Design review of a minibinder against a Kiloniella methyltransferase

The binder covers a surface of helices and loops on a SAM-dependent methyltransferase from Kiloniella, where aromatic and aliphatic side chains sit among serine, asparagine and arginine residues. All structures and outcomes here are computed, with binding predicted from a model's assessment of the interface and never measured.

Target sequence: MTSQTTKTSSPAPDARRYAPATERNRQVIFEILKGHAPEAGTLLEIASGTGEHAAWIGSRLPTLTWQTSEYDTDLFPSITAHIMASGAKNITPPIHIDTTQKNWGLEEGKLIQLQNKTDAIICANMIHIAPWEVAIGLIQGASKFLTPNGFLFIYGPFFQSGVKTALSNIEFDNWLKKRDSSWGIRQLDDVKNLAQDHGLLLHNIHTMPANNLFLQFKKISKI

Starting binder, 92 residues: DEEIEKIFTELAEVLSKLGVGNNIDYVIIVYDLFNELEIALEDKIDYEEVIEKVGAVLEEAMSIINPESPDADEAIQDVLKQVEEILEKAAQ

This is the structural model for those sequences.
């Protein structure tokens, strides 16, 4: 006769993962969002990674609902653990987003919640570590999900015409392309033109430490 | 100037040989290392000491670590942490 007694469960191990770049850039990203993002409403984070930005920055912007997301669902335990450890009530559990899928692969309930109701979208360190199609999908979805006059923020390295490129960015671009020929640091003008074709105008370029930019695109409101 | 470019190229080659580029989690670390290296080298007077410290860590790693070994990941992470600590200290 087999026992049906439920075993005593052990506490889950701490699933938090860490990326050192997050600690270096979280303060400067926070400063820009505090000054330039909507004071309240929904901010959707694309590619939340380890969840460290959401936990640290999102907890310091409590009037925003910070929606986490990731393509790689293996990161969901880390994101969830960081949210819990922060104690913040404004940061919501991760949702699966693939920017190359129709409606980012979101279920109908989430589509209704986010479509034309998202006040800001942030994406850090994604479009250079992915095929260009991911950037196309990011821009297309941002145009669809943002409220009128909402903002898309993109953080990372970019090449600019007429601006001397830092050696670190040149070598990183070479290294990325050796890993995957579809990866690479994007040209700012390519991203700008793509965004413009989808009704997102480059509103600000924020110069960031370590040769990064924080691009701010505004969704155009029709008259 | 040429010497600085060579240092970046050598770092990139060692990181690739260690298998760092095969894991997306390491790509974020590599970007951080490249930026810290540039800051440390632009900070002047004695970047040769920084190069010597980083080079020593990487040379030891190349002589000890078998990147095809199933145990390599932990050893690679330790090396990346050592390099990052050297570069962060020098960049301050």
């Amino acid at each position: 006769m087999t026992s049906q007694t439920t075993k005593t469960s052990s506490p889950a191990p701490d699933a938090r993962r860490y990326a050192p770049a997050t600690e270096r850039n979280r303060q400067v990203i926070f400063e820009i969002l505090k000054g330039h993002a909507p004071e309240a409403g929904t901010l959707l984070e694309i590619a939340s990674g380890t969840g460290e930005h959401a936990a640290w920055i999102g907890s310091r912007l409590p009037t925003l609902t910070w929606q986490t997301s990731e393509y790689d669902t293996d990161l969901f335990p880390s994101i969830t653990a960081h949210i819990m450890a922060s104690g913040a009530k404004n940061i919501t559990p991760p949702i699966h987003i693939d920017t190359t899928q129709k409606n980012w692969g979101l279920e109908e309930g989430k589509l209704i919640q986010l479509q034309n109701k998202t006040d800001a979208i942030i994406c850090a360190n994604m479009i250079h570590i992915a095929p260009w199609e991911v950037a196309i999908g990011l821009i297309q979805g941002a145009s669809k999900f943002l409220t009128p006059n909402g903002f898309l923020f993109i953080y990372g390295p970019f090449f600019q015409s007429g601006v001397k490129t830092a050696l670190s960015n040149i070598e990183f671009d070479n290294w990325l392309k050796k890993r995957d020929s579809s990866w690479g640091i994007r040209q700012l003008d390519d991203v700008k033109n793509l965004a413009q074709d989808h009704g997102l105008l480059l509103h600000n370029i924020h110069t960031m430490p370590a040769n990064n930019l924080f691009l701010q695109f505004k969704k155009i409101s029709k008259i | 100037d040429e010497e600085i470019e060579k240092i970046f190229t050598e770092l990139a080659e060692v990181l690739s040989k260690l298998g760092v580029g095969n894991n997306i989690d390491y790509v974020i670390i590599v970007y951080d290392l490249f930026n810290e290296l540039e800051i440390a080298l632009e900070d002047k007077i004695d970047y040769e000491e920084v190069i010597e410290k980083v080079g020593a860590v990487l040379e030891e790693a190349m002589s000890i670590i078998n990147p095809e070994s199933p145990d390599a990941d932990e050893a690679i992470q330790d090396v990346l942490k050592q390099v990052e600590e050297i570069l962060e200290k020098a960049a301050q």

The starting binder meets the target mainly through helix 2, which runs from target I129 and W183, past F172 and W175, to S168 and N211. One flank of this helix faces target P20, A21 and R24. Each mutant is made from, and compared with, the best design so far, called the baseline.

G21K, in the loop before helix 2, and D25E, early in that helix, together leave predicted binding essentially unchanged. Position 21 hydrogen bonds to target R179 through the backbone with either residue. E25 keeps the salt bridge to target R17 and also reaches T50, while binder I24 loses contact with target I129. The starting design remains the baseline.

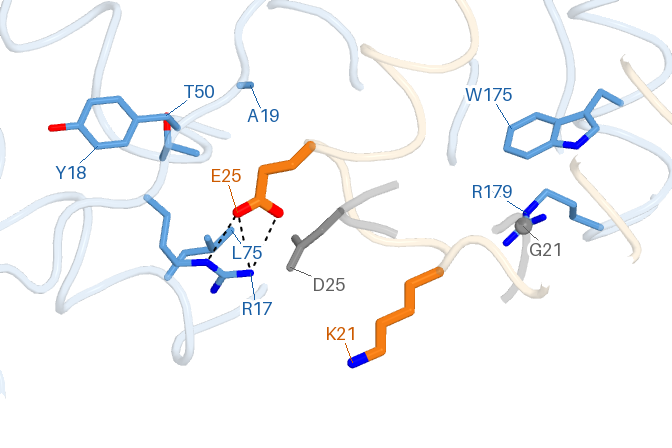
G21K and D25E near target R17, T50 and R179, with old side chains in gray, new ones in orange and target residues in blue. Here and below, any dashes link polar atoms that lie close in one sampled model; the text counts only contacts that most of the models share.

With E5D in helix 1 and E38N in helix 2, the mutant ranks far lower. In the baseline, E5 rests against target L167, and E38 hydrogen bonds to target S168 and N211. Both replacements are shorter and may fail to reach these partners, but the model cannot place this binder reliably, so its new contacts are unknown.

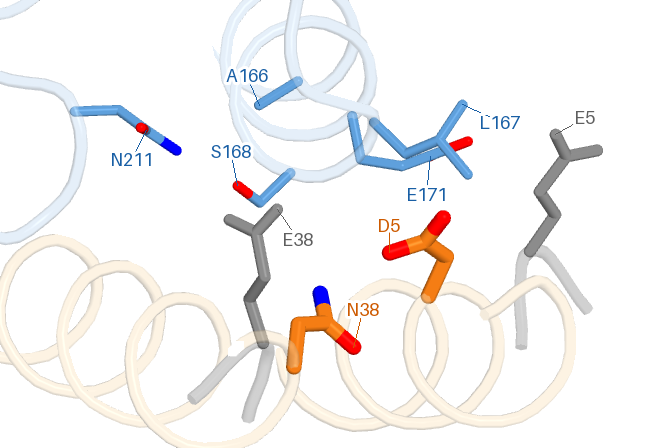
E5D and E38N beside target L167, S168 and N211.

I29K and F34L, both in helix 2, make the modelled interaction much stronger. K29 keeps the isoleucine's contact with target P20 and adds A21. Where F34 lay against target S168, E171 and F172, L34 makes a backbone hydrogen bond to S168. The binder settles differently, bringing its I24 onto target W175 and its Y26 onto target P20, and giving up the salt bridge to target R17. The smaller leucine may let the helix seat better, though the two mutations are not tested apart. This mutant becomes the baseline.

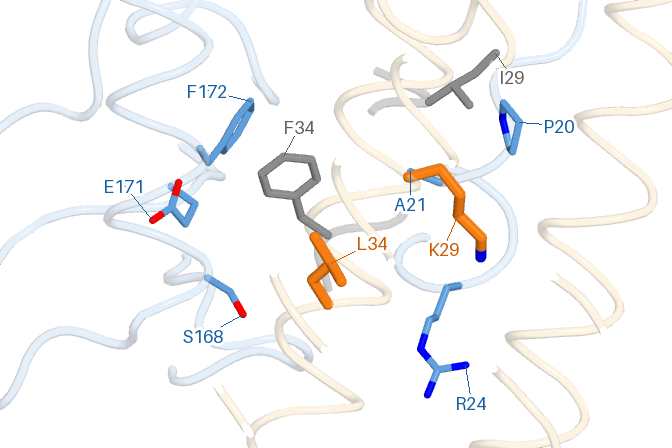
I29K and F34L with target P20, A21, S168 and F172.

Next come E38R and I39Q, late in helix 2, and predicted binding is sharply reduced. In the new baseline, E38 hydrogen bonds to the backbone of target L167 and S168 and to the serine side chain, while I39 leans on target N211. A carboxylate suits the exposed backbone amides at the start of a helix, a role arginine is unlikely to fill. No dependable pose emerges, and losing the isoleucine may also matter.

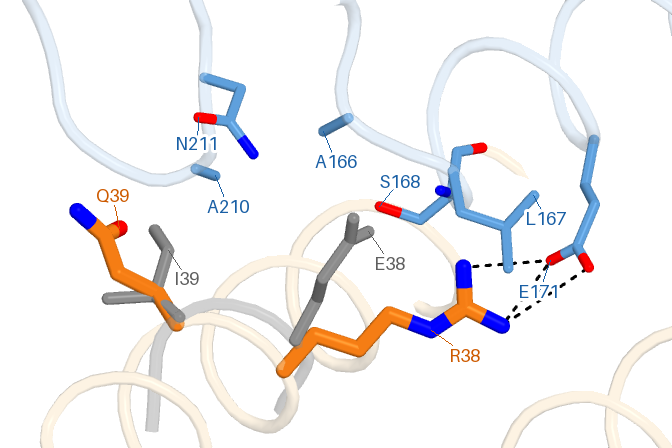
E38R and I39Q near target L167, S168 and N211.

The helix 2 pair Y31M and N35L ranks far below the baseline. Y31 lies against target E171, F172 and W175, and N35 hydrogen bonds to target N169 and N211. Methionine gives up the aromatic ring, and a leucine side chain cannot form hydrogen bonds. Either loss could explain why the model finds no convincing bound arrangement.

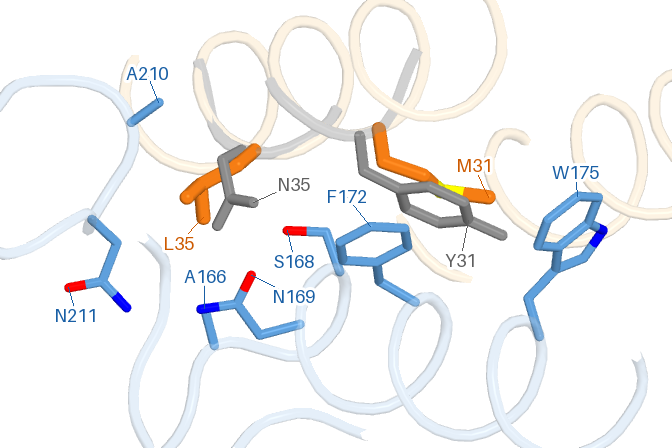
Y31M and N35L among target N169, F172, W175 and N211.

Y31D alone leaves the modelled interaction much weaker. Of the tyrosine's partners, aspartate retains only target F172, and the binder moves, regaining some contacts of the starting design. A short, charged group is probably a poor substitute for a broad ring here, since it covers less of the aromatic patch and is costly to remove from water.

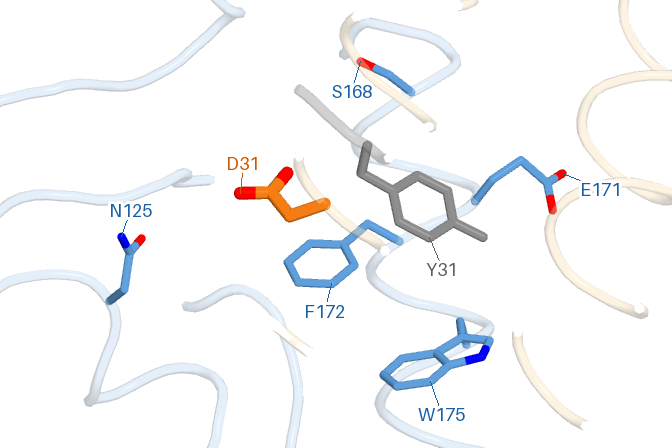
Y31D facing target E171, F172 and W175.

With L34D, one turn further along helix 2, predicted binding falls steeply. The leucine's hydrogen bond to target S168 involves the backbone, so aspartate could in principle keep it, yet the mutant has no trustworthy pose. Both phenylalanine and leucine give a modelled complex, which suggests that this position needs a nonpolar side chain, perhaps for the binder's own packing as well.

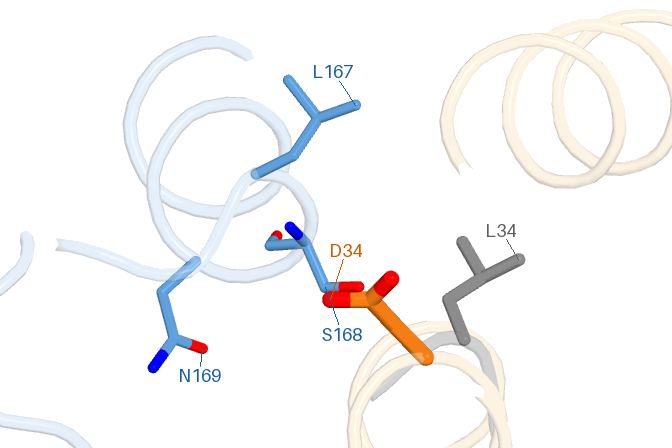
L34D, laid onto the earlier design's pose, beside target L167, S168 and N169.

I24A, near the start of helix 2, ranks much lower. The isoleucine touches both target I129 and W175, whereas alanine reaches only I129. A lone methyl group is probably too small to span these two hydrophobic residues, leaving this end of the helix loosely packed.

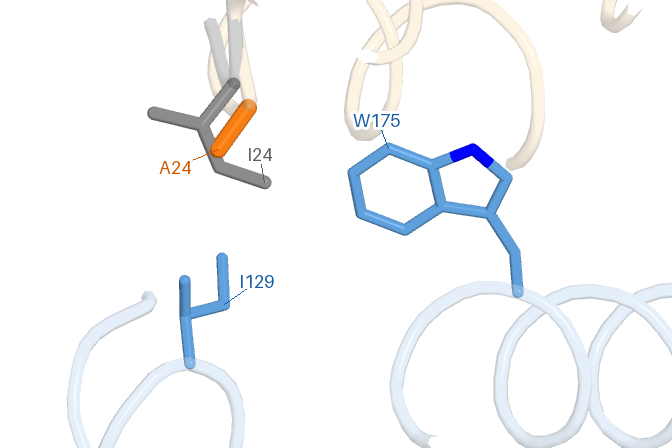
I24A next to target I129 and W175.

L18I, in the loop after helix 1, improves predicted binding. Neither side chain makes lasting contact with the target, so the effect is presumably indirect. Elsewhere, binder E10 gains a salt bridge to target R24 as binder E36 loses its own, and binder K29 gains a hydrogen bond to the backbone of target P20 while coming close to the like charge of R24. The differently branched side chain may adjust how the binder's helices sit. L18I is carried forward.

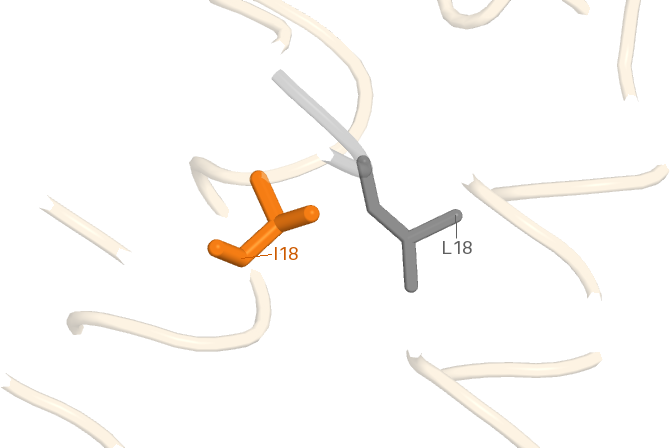
L18I, with the old binder laid onto the new pose and no target residue close enough to draw.

Combining D32T in helix 2 with Y47D in helix 3 weakens the modelled interaction. D32 sits against target A210 and hydrogen bonds to N212, while threonine only grazes target A21 and A210. Y47 touches target L167 and hydrogen bonds to S168, and the much shorter aspartate keeps neither contact. Each mutation removes a hydrogen bond along with some packing, so either could account for the decline.

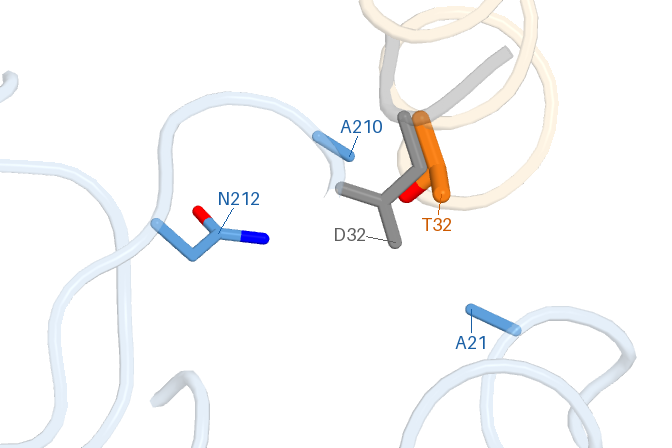
D32T near target A21, A210 and N212.

The mutant carrying L15F in helix 1 and D46N in the loop before helix 3 ranks far higher. Neither position holds a consistent contact with the target, before or after. Elsewhere in the binder, L34 now rests on target S168, Y47 hydrogen bonds to target K164 and E59 meets target W175, although other contacts go, including the bond from binder K29 to the backbone of target P20. The contacts alone do not explain so large a gain. Phenylalanine may fill the binder's core differently, and asparagine removes a negative charge, but their contributions cannot be separated. Both mutations join the baseline.

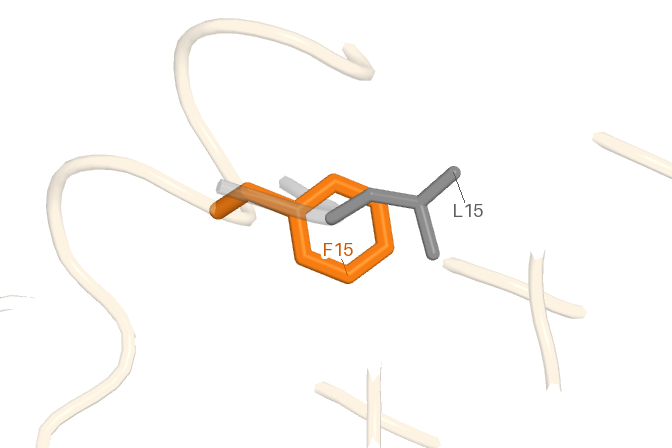
L15F in the binder, with no target residue near enough to be shown.

With V27M in helix 2 and Y47W in helix 3, predicted binding is greatly reduced. Methionine lies against target W175, as valine did. Tryptophan trades the tyrosine's hydrogen bond to target K164 for contact with L167, and both binder L34 and N35 lose a contact with target S168. Both replacements are larger, and one or both may nudge helix 2 away from its fit around that serine.

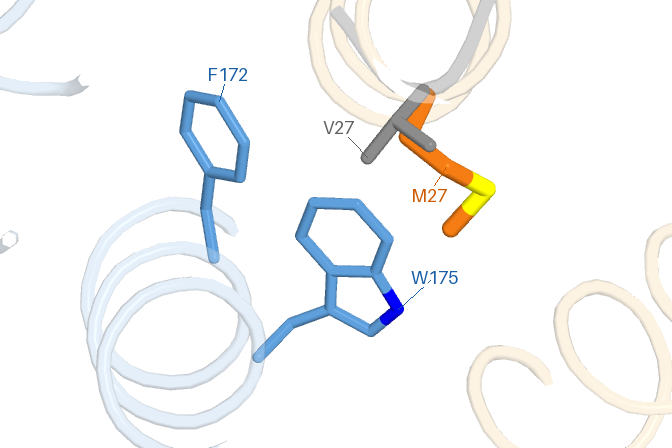
V27M beside target F172 and W175.

E10P in helix 1 and K29F in helix 2 give a mutant that ranks lower. Proline loses the glutamate's salt bridge to target R24 and, lacking a backbone amide hydrogen, may also distort its helix. F29 keeps the lysine's contacts with target P20 and A21 and lies against R24 without the like charge. That exchange looks reasonable, which makes proline the likelier cause, but neither mutation is tested alone.

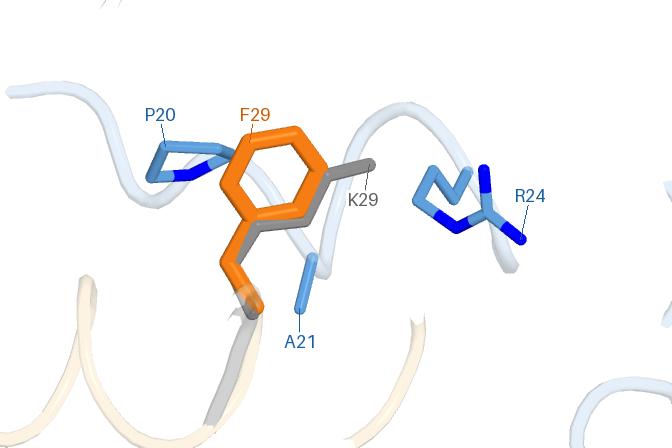
K29F facing target P20, A21 and R24.

After E10T in helix 1 and E38M in helix 2, the modelled interaction is far weaker. Threonine gives up the salt bridge to target R24. Methionine has roughly the reach of glutamate but no carboxylate, and it keeps none of the contacts with target A166, L167 and S168. Binder L34 also lets go of S168, while binder E5 and F8 move onto this part of the target. The drop exceeds that of the E10P mutant, which lost the same salt bridge, hinting that position 38 matters more.

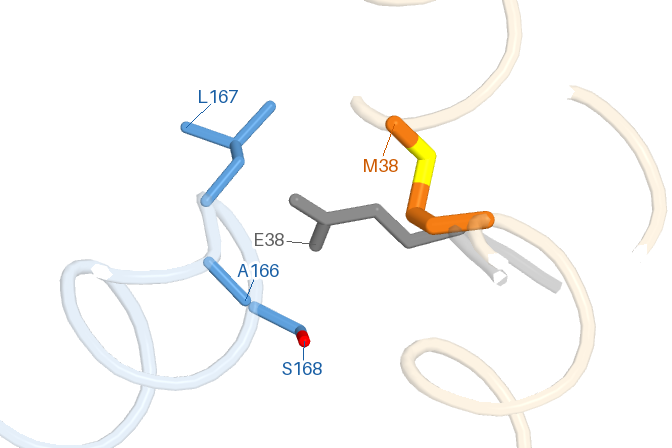
E38M alongside target A166, L167 and S168.

D32Q and E38K, both in helix 2, put the mutant far below the baseline. They replace the carboxylates that hydrogen bond to target N212 and to target L167 and S168, respectively, and the model cannot settle on a bound position. Lysine donates hydrogen bonds where the target's backbone appears to need an acceptor. Every mutant that changes E38 fares much worse, although each also carries a second mutation.

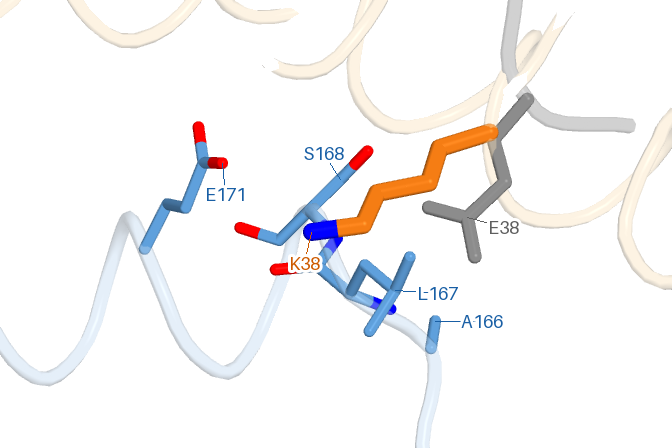
E38K, laid onto the earlier design's pose, near target A166, L167, S168 and E171.

Pairing N22E, in the loop before helix 2, with D32V in that helix reduces predicted binding. N22 rests against target R179 and makes a backbone hydrogen bond to it, whereas glutamate only brushes the arginine despite their opposite charges. Valine keeps the contact with target A210 but cannot hydrogen bond to N212. Threonine lost the same bond, which is consistent with a preference for aspartate at position 32, though the loss at R179 may also contribute.

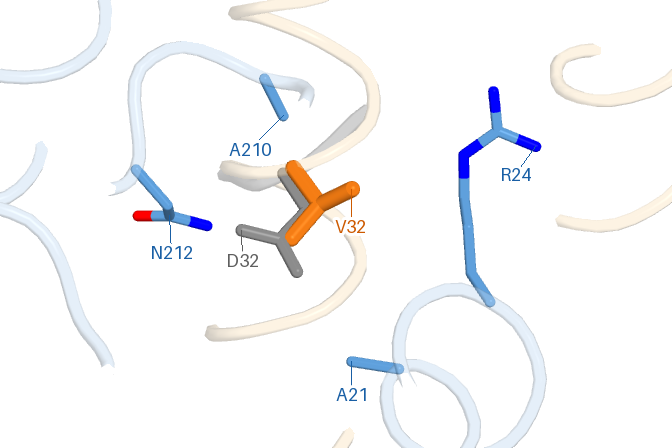
D32V with target A21, R24, A210 and N212.

Y26K, early in helix 2, makes the modelled interaction much weaker. Lysine still touches target P20, so the contact at this position does not by itself explain the result. Aromatic rings stack well on proline, and a flexible chain probably covers it less well, while adding positive charge near binder K29. Distant contacts also disappear, including those of binder L34 with target S168 and binder Y47 with target K164.

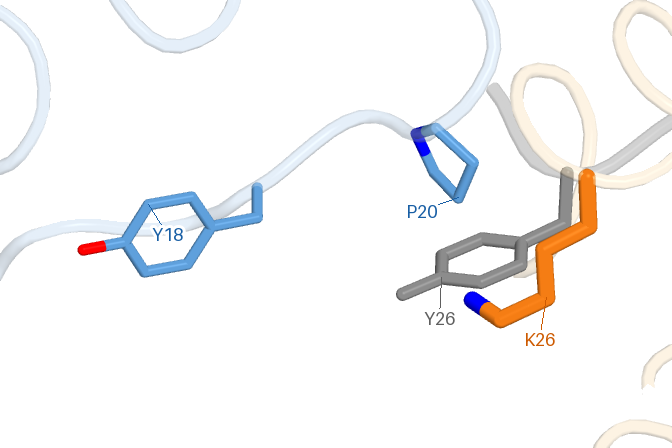
Y26K next to target Y18 and P20.

The best design overall carries L15F, L18I, I29K, F34L and D46N. It ranks far higher than the starting binder, and its interface is predicted with confidence.

Final binder: DEEIEKIFTELAEVFSKIGVGNNIDYVIKVYDLLNELEIALEDKINYEEVIEKVGAVLEEAMSIINPESPDADEAIQDVLKQVEEILEKAAQ

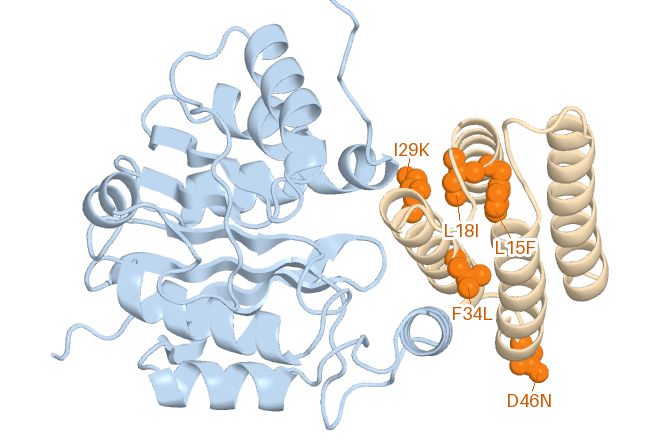
The final complex, with the target in pale blue, the binder in pale orange and the side chains that differ from the start as orange spheres.

The predictions favor a binder whose helix 2 offers nonpolar side chains along its first half and hydrogen bonding groups along its second. Position 24 needs a hydrophobic residue large enough to span target I129 and W175. Tyrosine is favored at position 26, against target P20, and at position 31, against target F172 and W175. Further along, binder D32 bonds to target N212, binder N35 to target N169 and N211, and binder E38 to the start of the target helix at L167 and S168. The evidence for these three polar positions comes from paired mutations and is most consistent for E38. Position 34 appears to want a nonpolar residue, with leucine favored in combination with K29.

Around this helix, binder E10 and E36 pair with target R24, binder N22 meets target R179, and helix 3 reaches target K164, L167, W175 and K178. Positions away from the interface deserve attention too, since L18I and the L15F and D46N pair improve predicted binding without steadily touching the target. The predictions argue against shrinking I24, putting a charge at positions 26, 31 or 34, or giving up the carboxylate at 38, and more tentatively against proline in helix 1 or enlarging positions 27 and 47 together.